The target is a DUF5721 family protein from Lachnospiraceae.

Its sequence is: MTSLTIADIKDFTGKLFLAEVFDNFLTTEAEFSTTFQVTLDGHLLEREKDCPDEYVRWKKIRPLAFQIIKGKQLPKSFHIVFKLAGENVPRTLQSMGVPFTEEDVAGLYLNIRYENHQIYCVTGCSLRTFSLDKSLEKEWDEVIKRFLRHHQIPFEEA

Our starting minibinder is: DDDDDFEDEFEALDEFWRDLLETIIREVRTDVFDDDEDGVIRIKVRDRDGNFSFELIATNTGGLISYFFIARRADTPAEVFRFQ

The predicted pose of the binder on its target:
Amino acid sequence: MTSLTIADIKDFTGKLFLAEVFDNFLTTEAEFSTTFQVTLDGHLLEREKDCPDEYVRWKKIRPLAFQIIKGKQLPKSFHIVFKLAGENVPRTLQSMGVPFTEEDVAGLYLNIRYENHQIYCVTGCSLRTFSLDKSLEKEWDEVIKRFLRHHQIPFEEA
Amino acid sequence: DDDDDFEDEFEALDEFWRDLLETIIREVRTDVFDDDEDGVIRIKVRDRDGNFSFELIATNTGGLISYFFIARRADTPAEVFRFQ
């Protein structure tokens, strides 16, 4: 688990709301606080359980999210919870070299928080069973840092 | 007739809330439920002062989108509308 402070807020918000950078992440929820508050819940219905994606992709809701926040004023705050899409988990785990399989991993998360005029990227992971092994958590932090660097998103580590 | 009940409520909304709801419905149709995926999205909107809020639940099944709209005004029971 790490918290990364985004250096260039305007560039990041462009990539988040107007580019495809985050489009392949699942979105479990999003909340936007402007002059009003909007909460989006990305859960799919139970009949979609055979689908590897239990949540809607950011690609599908990004235009709606942009319409909610666009205007002359930045929102007061927003919070978006991204989850690594199930189809990408096996390849990501293989690149990490950790002693966990897809069946062990409940989720790999990226939380985007805008508050107090700053953007934070906060990583998270969840195992289906209890473990004291922190290797997945540490390797996921490094995956996210590489992802941000690949997309030329500068950040400062906590 | 459920569509008519919703249309009456929609026309009764303040212009700001009406315009926001219309934008949400349009984006749900064009971007969230493009042809290939069944699913649900829930959108909750609330006034910061607590005077008005609404919830829209949109469900795509086989390319047909059904809506469940809940409006809440201060000190009144929630009003529930269904439409397509």
């Amino acid at each position: 688990m790490t918290s990364l402070t985004i250096a260039d807020i305007k560039d990041f918000t462009g990539k988040l709301f107007l580019a495809e950078v985050f489009d392949n992440f699942l979105t479990t929820e999003a909340e936007f606080s402007t002059t009003f508050q909007v909460t989006l819940d990305g859960h799919l219905l139970e009949r979609e359980k055979d689908c590897p994606d239990e949540y809607v992709r950011w690609k599908k809701i990004r235009p709606l999210a942009f319409q909610i926040i666009k205007g002359k004023q930045l929102p007061k705050s927003f919070h978006i919870v991204f989850k690594l899409a199930g189809e990408n988990v096996p390849r990501t785990l293989q690149s990490m070299g950790v002693p966990f399989t897809e069946e062990d991993v409940a989720g790999l998360y990226l939380n985007i928080r805008y508050e107090n005029h700053q953007i934070y990227c906060v990583t998270g992971c969840s195992l289906r069973t209890f473990s004291l092994d922190k290797s997945l958590e540490k390797e996921w932090d490094e995956v996210i840092k590489r992802f941000l660097r690949h997309h030329q998103i500068p950040f400062e580590e906590a | 007739d459920d569509d008519d009940d919703f249309e009456d409520e929609f026309e009764a909304l303040d212009e700001f809330w009406r315009d926001l709801l219309e934008t949400i419905i349009r984006e749900v149709r064009t971007d969230v439920f493009d042809d290939d995926e069944d699913g649900v999205i829930r959108i909750k909107v609330r006034d910061r002062d607590g005077n008005f809020s609404f919830e829209l639940i949109a469900t795509n099944t086989g390319g047909l989108i059904s809506y469940f709209f809940i409006a809440r005004r201060a000190d009144t029971p929630a009003e529930v509308f269904r439409f397509q």

Every structure and outcome here is a computational prediction, and none comes from an experiment.

We begin with V45I/R48G, which is predicted to underperform the starting design by a wide margin. In the binder's first strand, isoleucine rests against target V38 just as valine does. In the following loop, R48 hydrogen-bonds to the backbone of target T34 and lies against T35 and K76, whereas glycine only grazes T35. Losing that side chain's packing may be the cost, though we cannot separate the two edits.

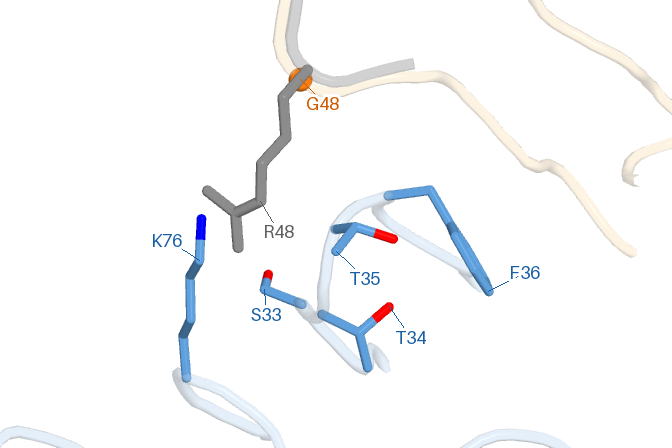
R48G beside target T34, T35 and K76, with the old side chain gray, the new one orange and target residues blue. These views use one predicted model apiece and draw its polar contacts as dashes; the text follows the consensus of the predictions, so the two can differ.

Versus the best design so far, still our starting sequence, E27D/E37K is predicted to bind far worse. E27, in the binder's second helix, reaches target L64 and Q67. Aspartate, one carbon shorter, keeps only L64. The loop edit reverses a charge near target K60 and loses a glancing contact there. New contacts elsewhere, including a salt bridge from binder D35 to K60, apparently do not compensate.

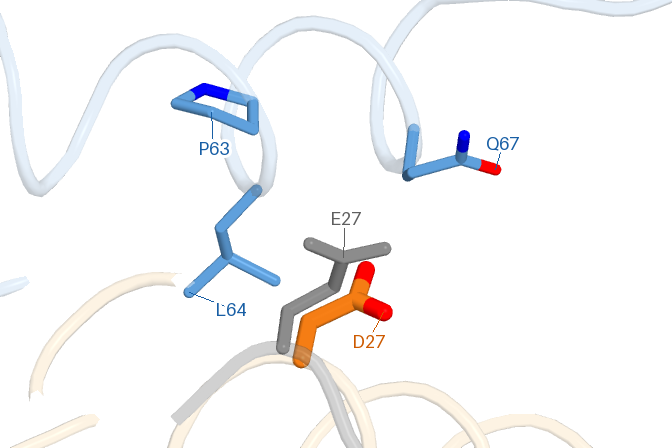
E27D with target P63, L64 and Q67.

Predicted binding after R42Q/V45L is sharply reduced. In the starting strand, R42 makes a backbone hydrogen bond with target D41, and V45 sits against target V38. The variant has no reliable placement on the target, so we have no new contacts to inspect. Leucine favors strands less than valine does, which might contribute.

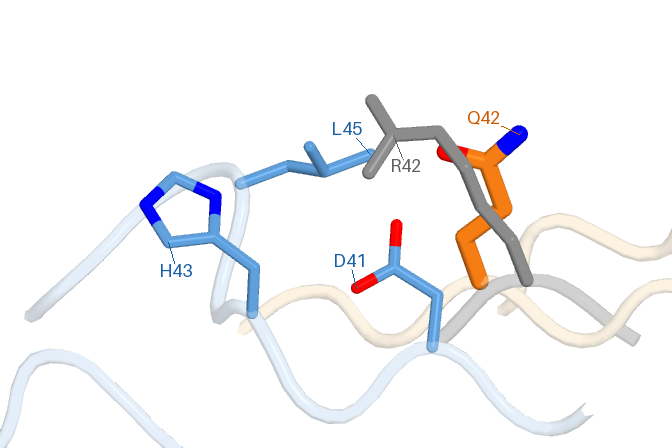
R42Q with target D41, H43 and L45.

Next comes V40M/I43H, expected to fall far short of the best design so far. Both positions are in the binder's first strand, where V40 meets target L44 and L45, and I43 meets target L40. The variant's binding arrangement is uncertain, but a polar histidine plausibly makes a poor partner for leucine.

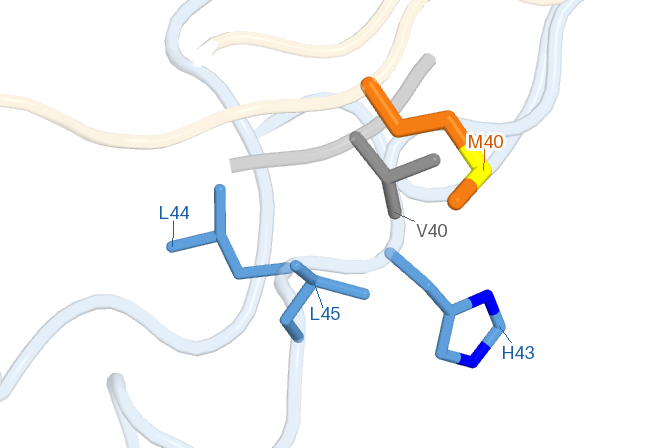
V40M laid onto the earlier design's pose, with target H43, L44 and L45.

Versus the best design so far, R42N/V45I binds far worse in the prediction. These are again the strand positions facing target D41 and V38, and no dependable complex emerges. Asparagine can make the same backbone hydrogen bond as arginine, but it is less inclined to form a strand, so it may weaken the pairing indirectly.

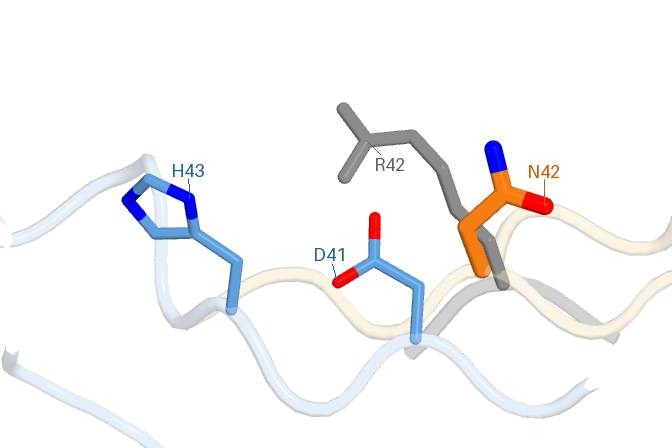
R42N with target D41 and H43.

After G39R/I43V, computed binding drops steeply. Binder G39 only brushes target L44 and L45, while I43 leans on target L40. Arginine adds bulk and charge to the strand, and valine trims a carbon from a hydrophobic contact. Either could matter, but without a trustworthy structure we cannot say which.

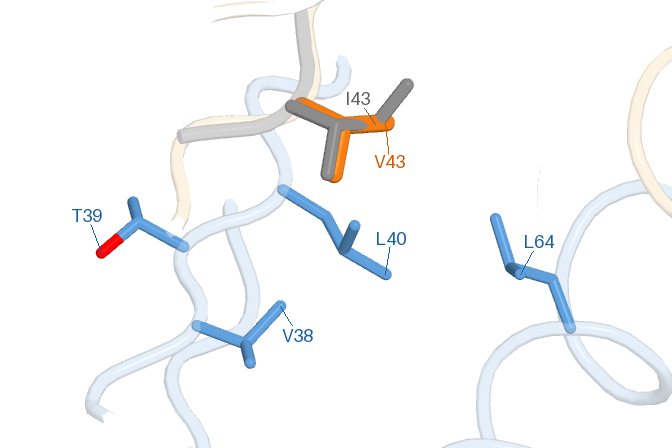
I43V with target V38, T39, L40 and L64.

The variant V45S/R46N is predicted to trail the best design so far badly. Originally, V45 covers target V38 and R46 pairs with the backbone of target Q37. Where the variant sits is unclear. We can infer that serine offers V38 little hydrophobic surface, and that both edits make the strand less favorable.

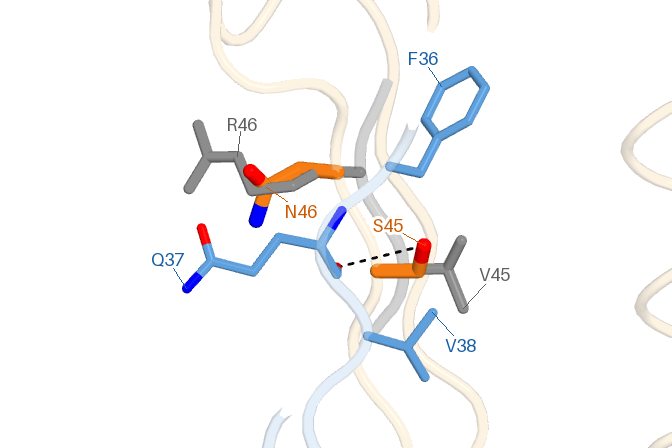
V45S/R46N with target F36, Q37 and V38.

Compared with the best design so far, R42S/V45Y is expected to bind much more weakly. The positions facing target D41 and V38 now carry a small polar group and a large ring, and the binder finds no convincing fit. Tyrosine may be too bulky for the space valine fills.

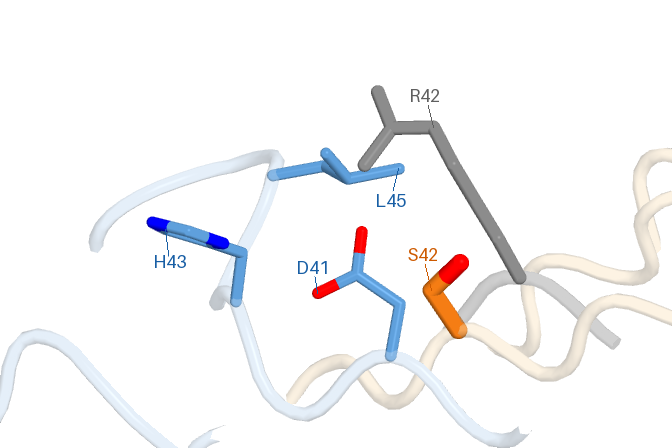
R42S with target D41, H43 and L45.

Modelled binding after L20K/G39A is greatly reduced. L20, in the binder's second helix, lies against target F36, while G39 skims target L44 and L45. The new contacts cannot be assigned with confidence, although putting a charge into a hydrophobic contact is a likely liability.

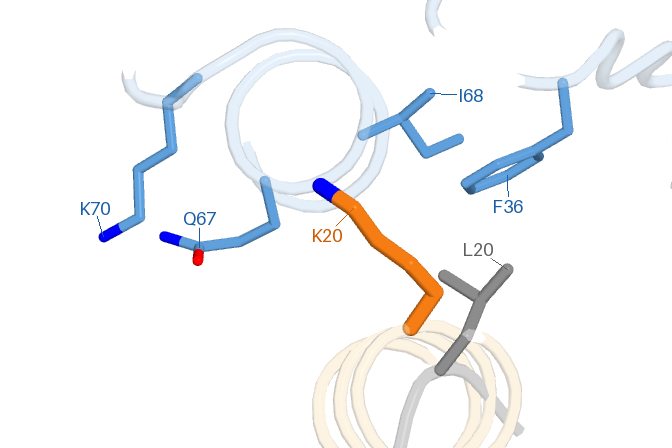
L20K with target F36, Q67, I68 and K70.

Now take L20V/V32I, computed to stand far below the best design so far. Both helix edits preserve hydrophobic character, one facing target F36 and the other just touching target K60, yet the complex becomes uncertain. Perhaps valine is too short to reach F36, and it also suits a helix less well than leucine.

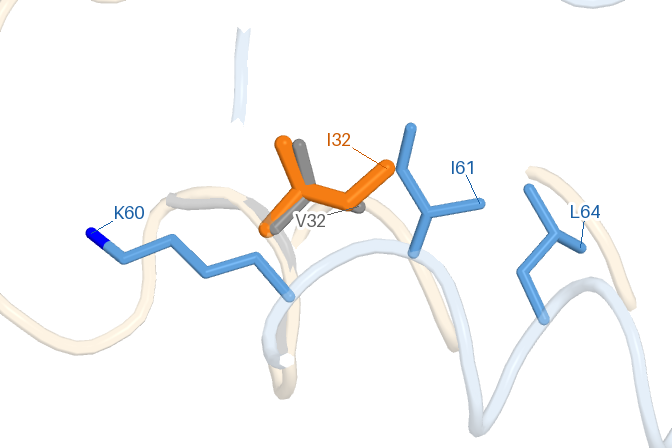
V32I with target K60, I61 and L64.

Versus the best design so far, D36P/R48L is predicted to bind better. Leucine gives up arginine's hydrogen bond to target T34, but keeps T35 and adds contact with F36. It also removes a positive charge from beside target K76. Recalling glycine here, we might infer that nonpolar packing counts for more than that hydrogen bond. Binder position 36 has no lasting target contact before or after, though proline may stiffen its loop, where D35 gains a salt bridge to target K60. Either edit could be responsible, and we carry both forward.

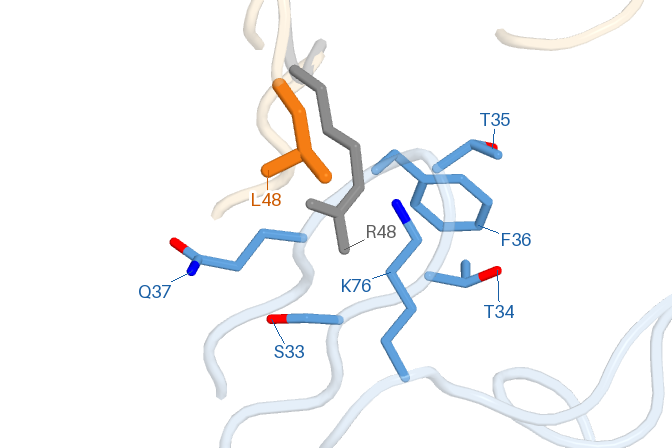
R48L with target T34, T35, F36 and K76.

On this new background, predicted binding after R42N/I43A falls sharply. Before the edits, R42 hydrogen-bonds to the backbones of target D41 and H43, and I43 contacts target L40. Afterwards, the binder cannot be placed reliably. Alanine probably leaves L40 poorly covered, and both replacements are weaker strand formers.

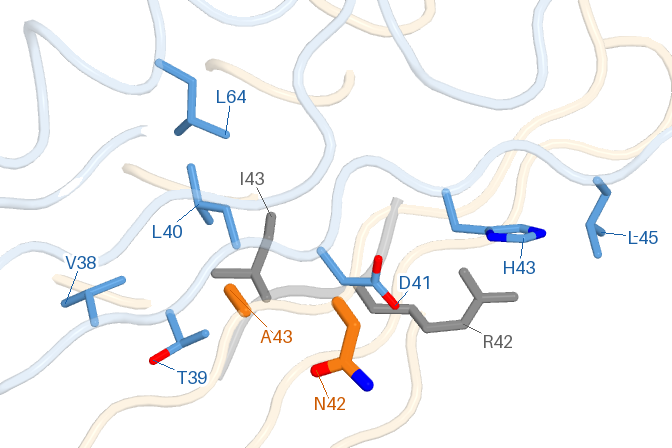
R42N/I43A with target L40, D41 and H43.

The pair I24V/R46K is expected to underperform the best design so far by a long way. In the helix, I24 reaches target L64, but the shorter valine holds no stable contact. In the strand, lysine keeps the backbone pairing with target Q37 while losing arginine's additional hydrogen bond to it. Binder L20 also loses target F36, although L48 picks up Q37. Both helix and strand seem to pay a price.

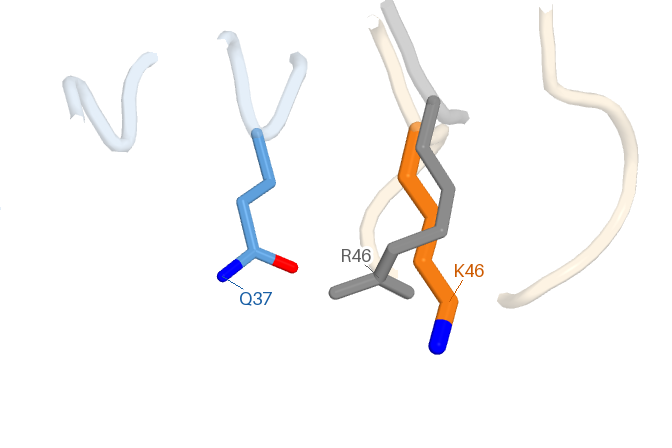
R46K with target Q37.

Against the best design so far, W17Y/R46Y is modelled as binding far worse. W17, in the second helix, presses on target F36, and the smaller tyrosine ring does not sustain that contact. Binder Y46 retains only the backbone bond to target Q37. The whole binder also shifts, suggesting that one or both original side chains help position it.

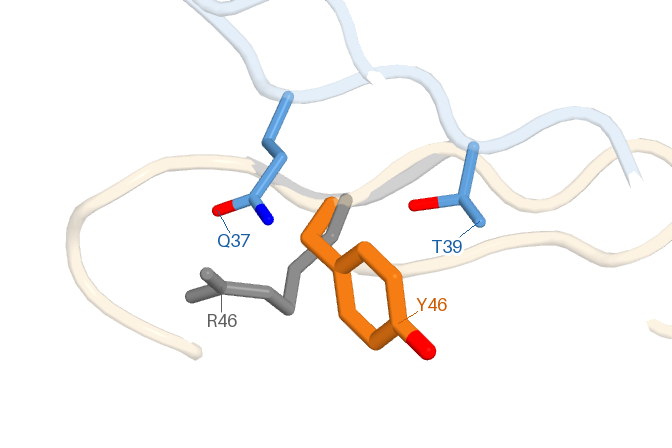
R46Y with target Q37 and T39.

Predicted binding after F16I/G39A is improved. Isoleucine in the helix meets target F36 as phenylalanine does, and alanine in the strand, like glycine, only grazes target L44. The differences appear elsewhere: binder V45 gains contact with F36, L48 loses it, and R46 settles against target Q37. A smaller residue at position 16 may let this region repack, but neither edit is tested alone. Since G39A is tolerated here, L20K becomes the likelier cause of the earlier L20K/G39A result. We keep both F16I and G39A.

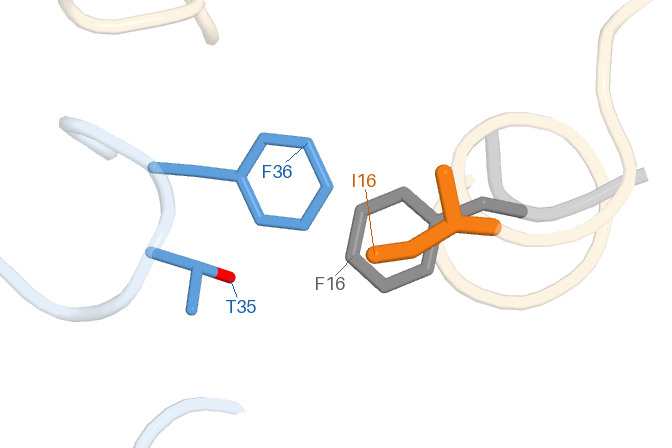
F16I with target T35 and F36.

The variant E37G/F81A is predicted to fall well below the best design so far, a large loss. Neither original residue holds on to the target, and the new glycine merely brushes target E48, so the contacts do not explain this. Removing a large ring from the binder's fourth strand, or loosening its loop, might destabilize the fold.

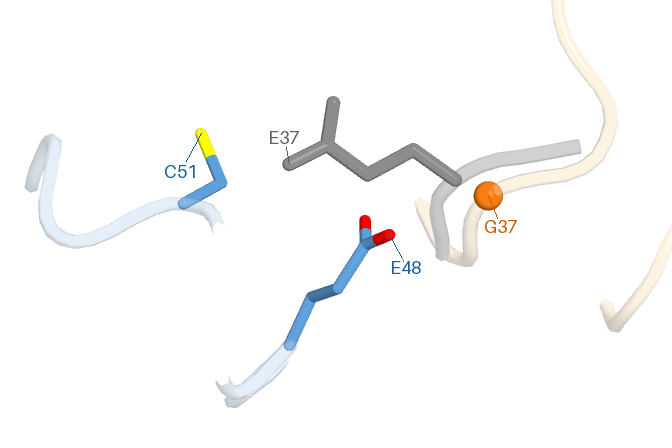
E37G with target E48 and C51.

The best design overall therefore carries F16I/D36P/G39A/R48L. It is predicted to bind far better than the start, with a confidently modelled interface.

Its sequence is: DDDDDFEDEFEALDEIWRDLLETIIREVRTDVFDDPEDAVIRIKVRDLDGNFSFELIATNTGGLISYFFIARRADTPAEVFRFQ

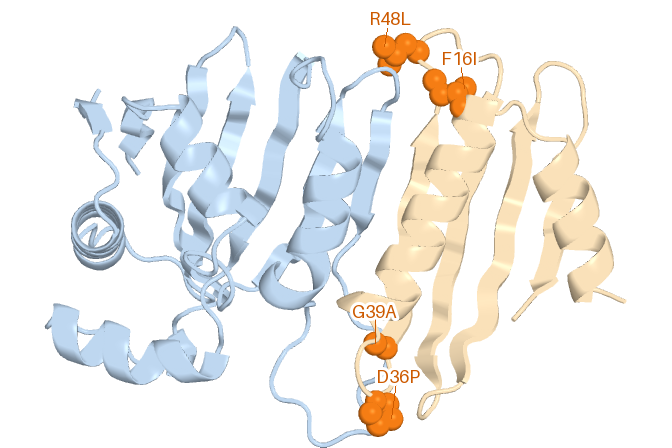
The final complex, with the target pale blue, the binder pale orange and side chains that differ from the start as orange spheres.

So what does this target want? The predictions favor a strand whose positions 42, 44 and 46 pair with the backbone of target D41, T39 and Q37, with arginine retained at 42 and 46. Alternating with these, the branched hydrophobic residues V40, I43 and V45 cover target L45, L40 and V38.

They also favor a helix that gathers I16, W17 and L20 around target F36, reaches target L64 and Q67 through T23, I24 and E27, and meets target P63 and I61 with D31 and V32. In the binder's loops, acidic D34 and D35 suit target K60, and leucine at 48, tested together with proline at 36, is preferred to arginine.

Because the edits come in pairs, each individual warning is an inference. Still, the predictions argue against shortening binder positions 17, 20, 24, 27 or 43, putting polar groups into the hydrophobic contacts, weakening the strand, or stripping position 48 of its side chain. Even residues away from the interface, such as binder F81, deserve caution.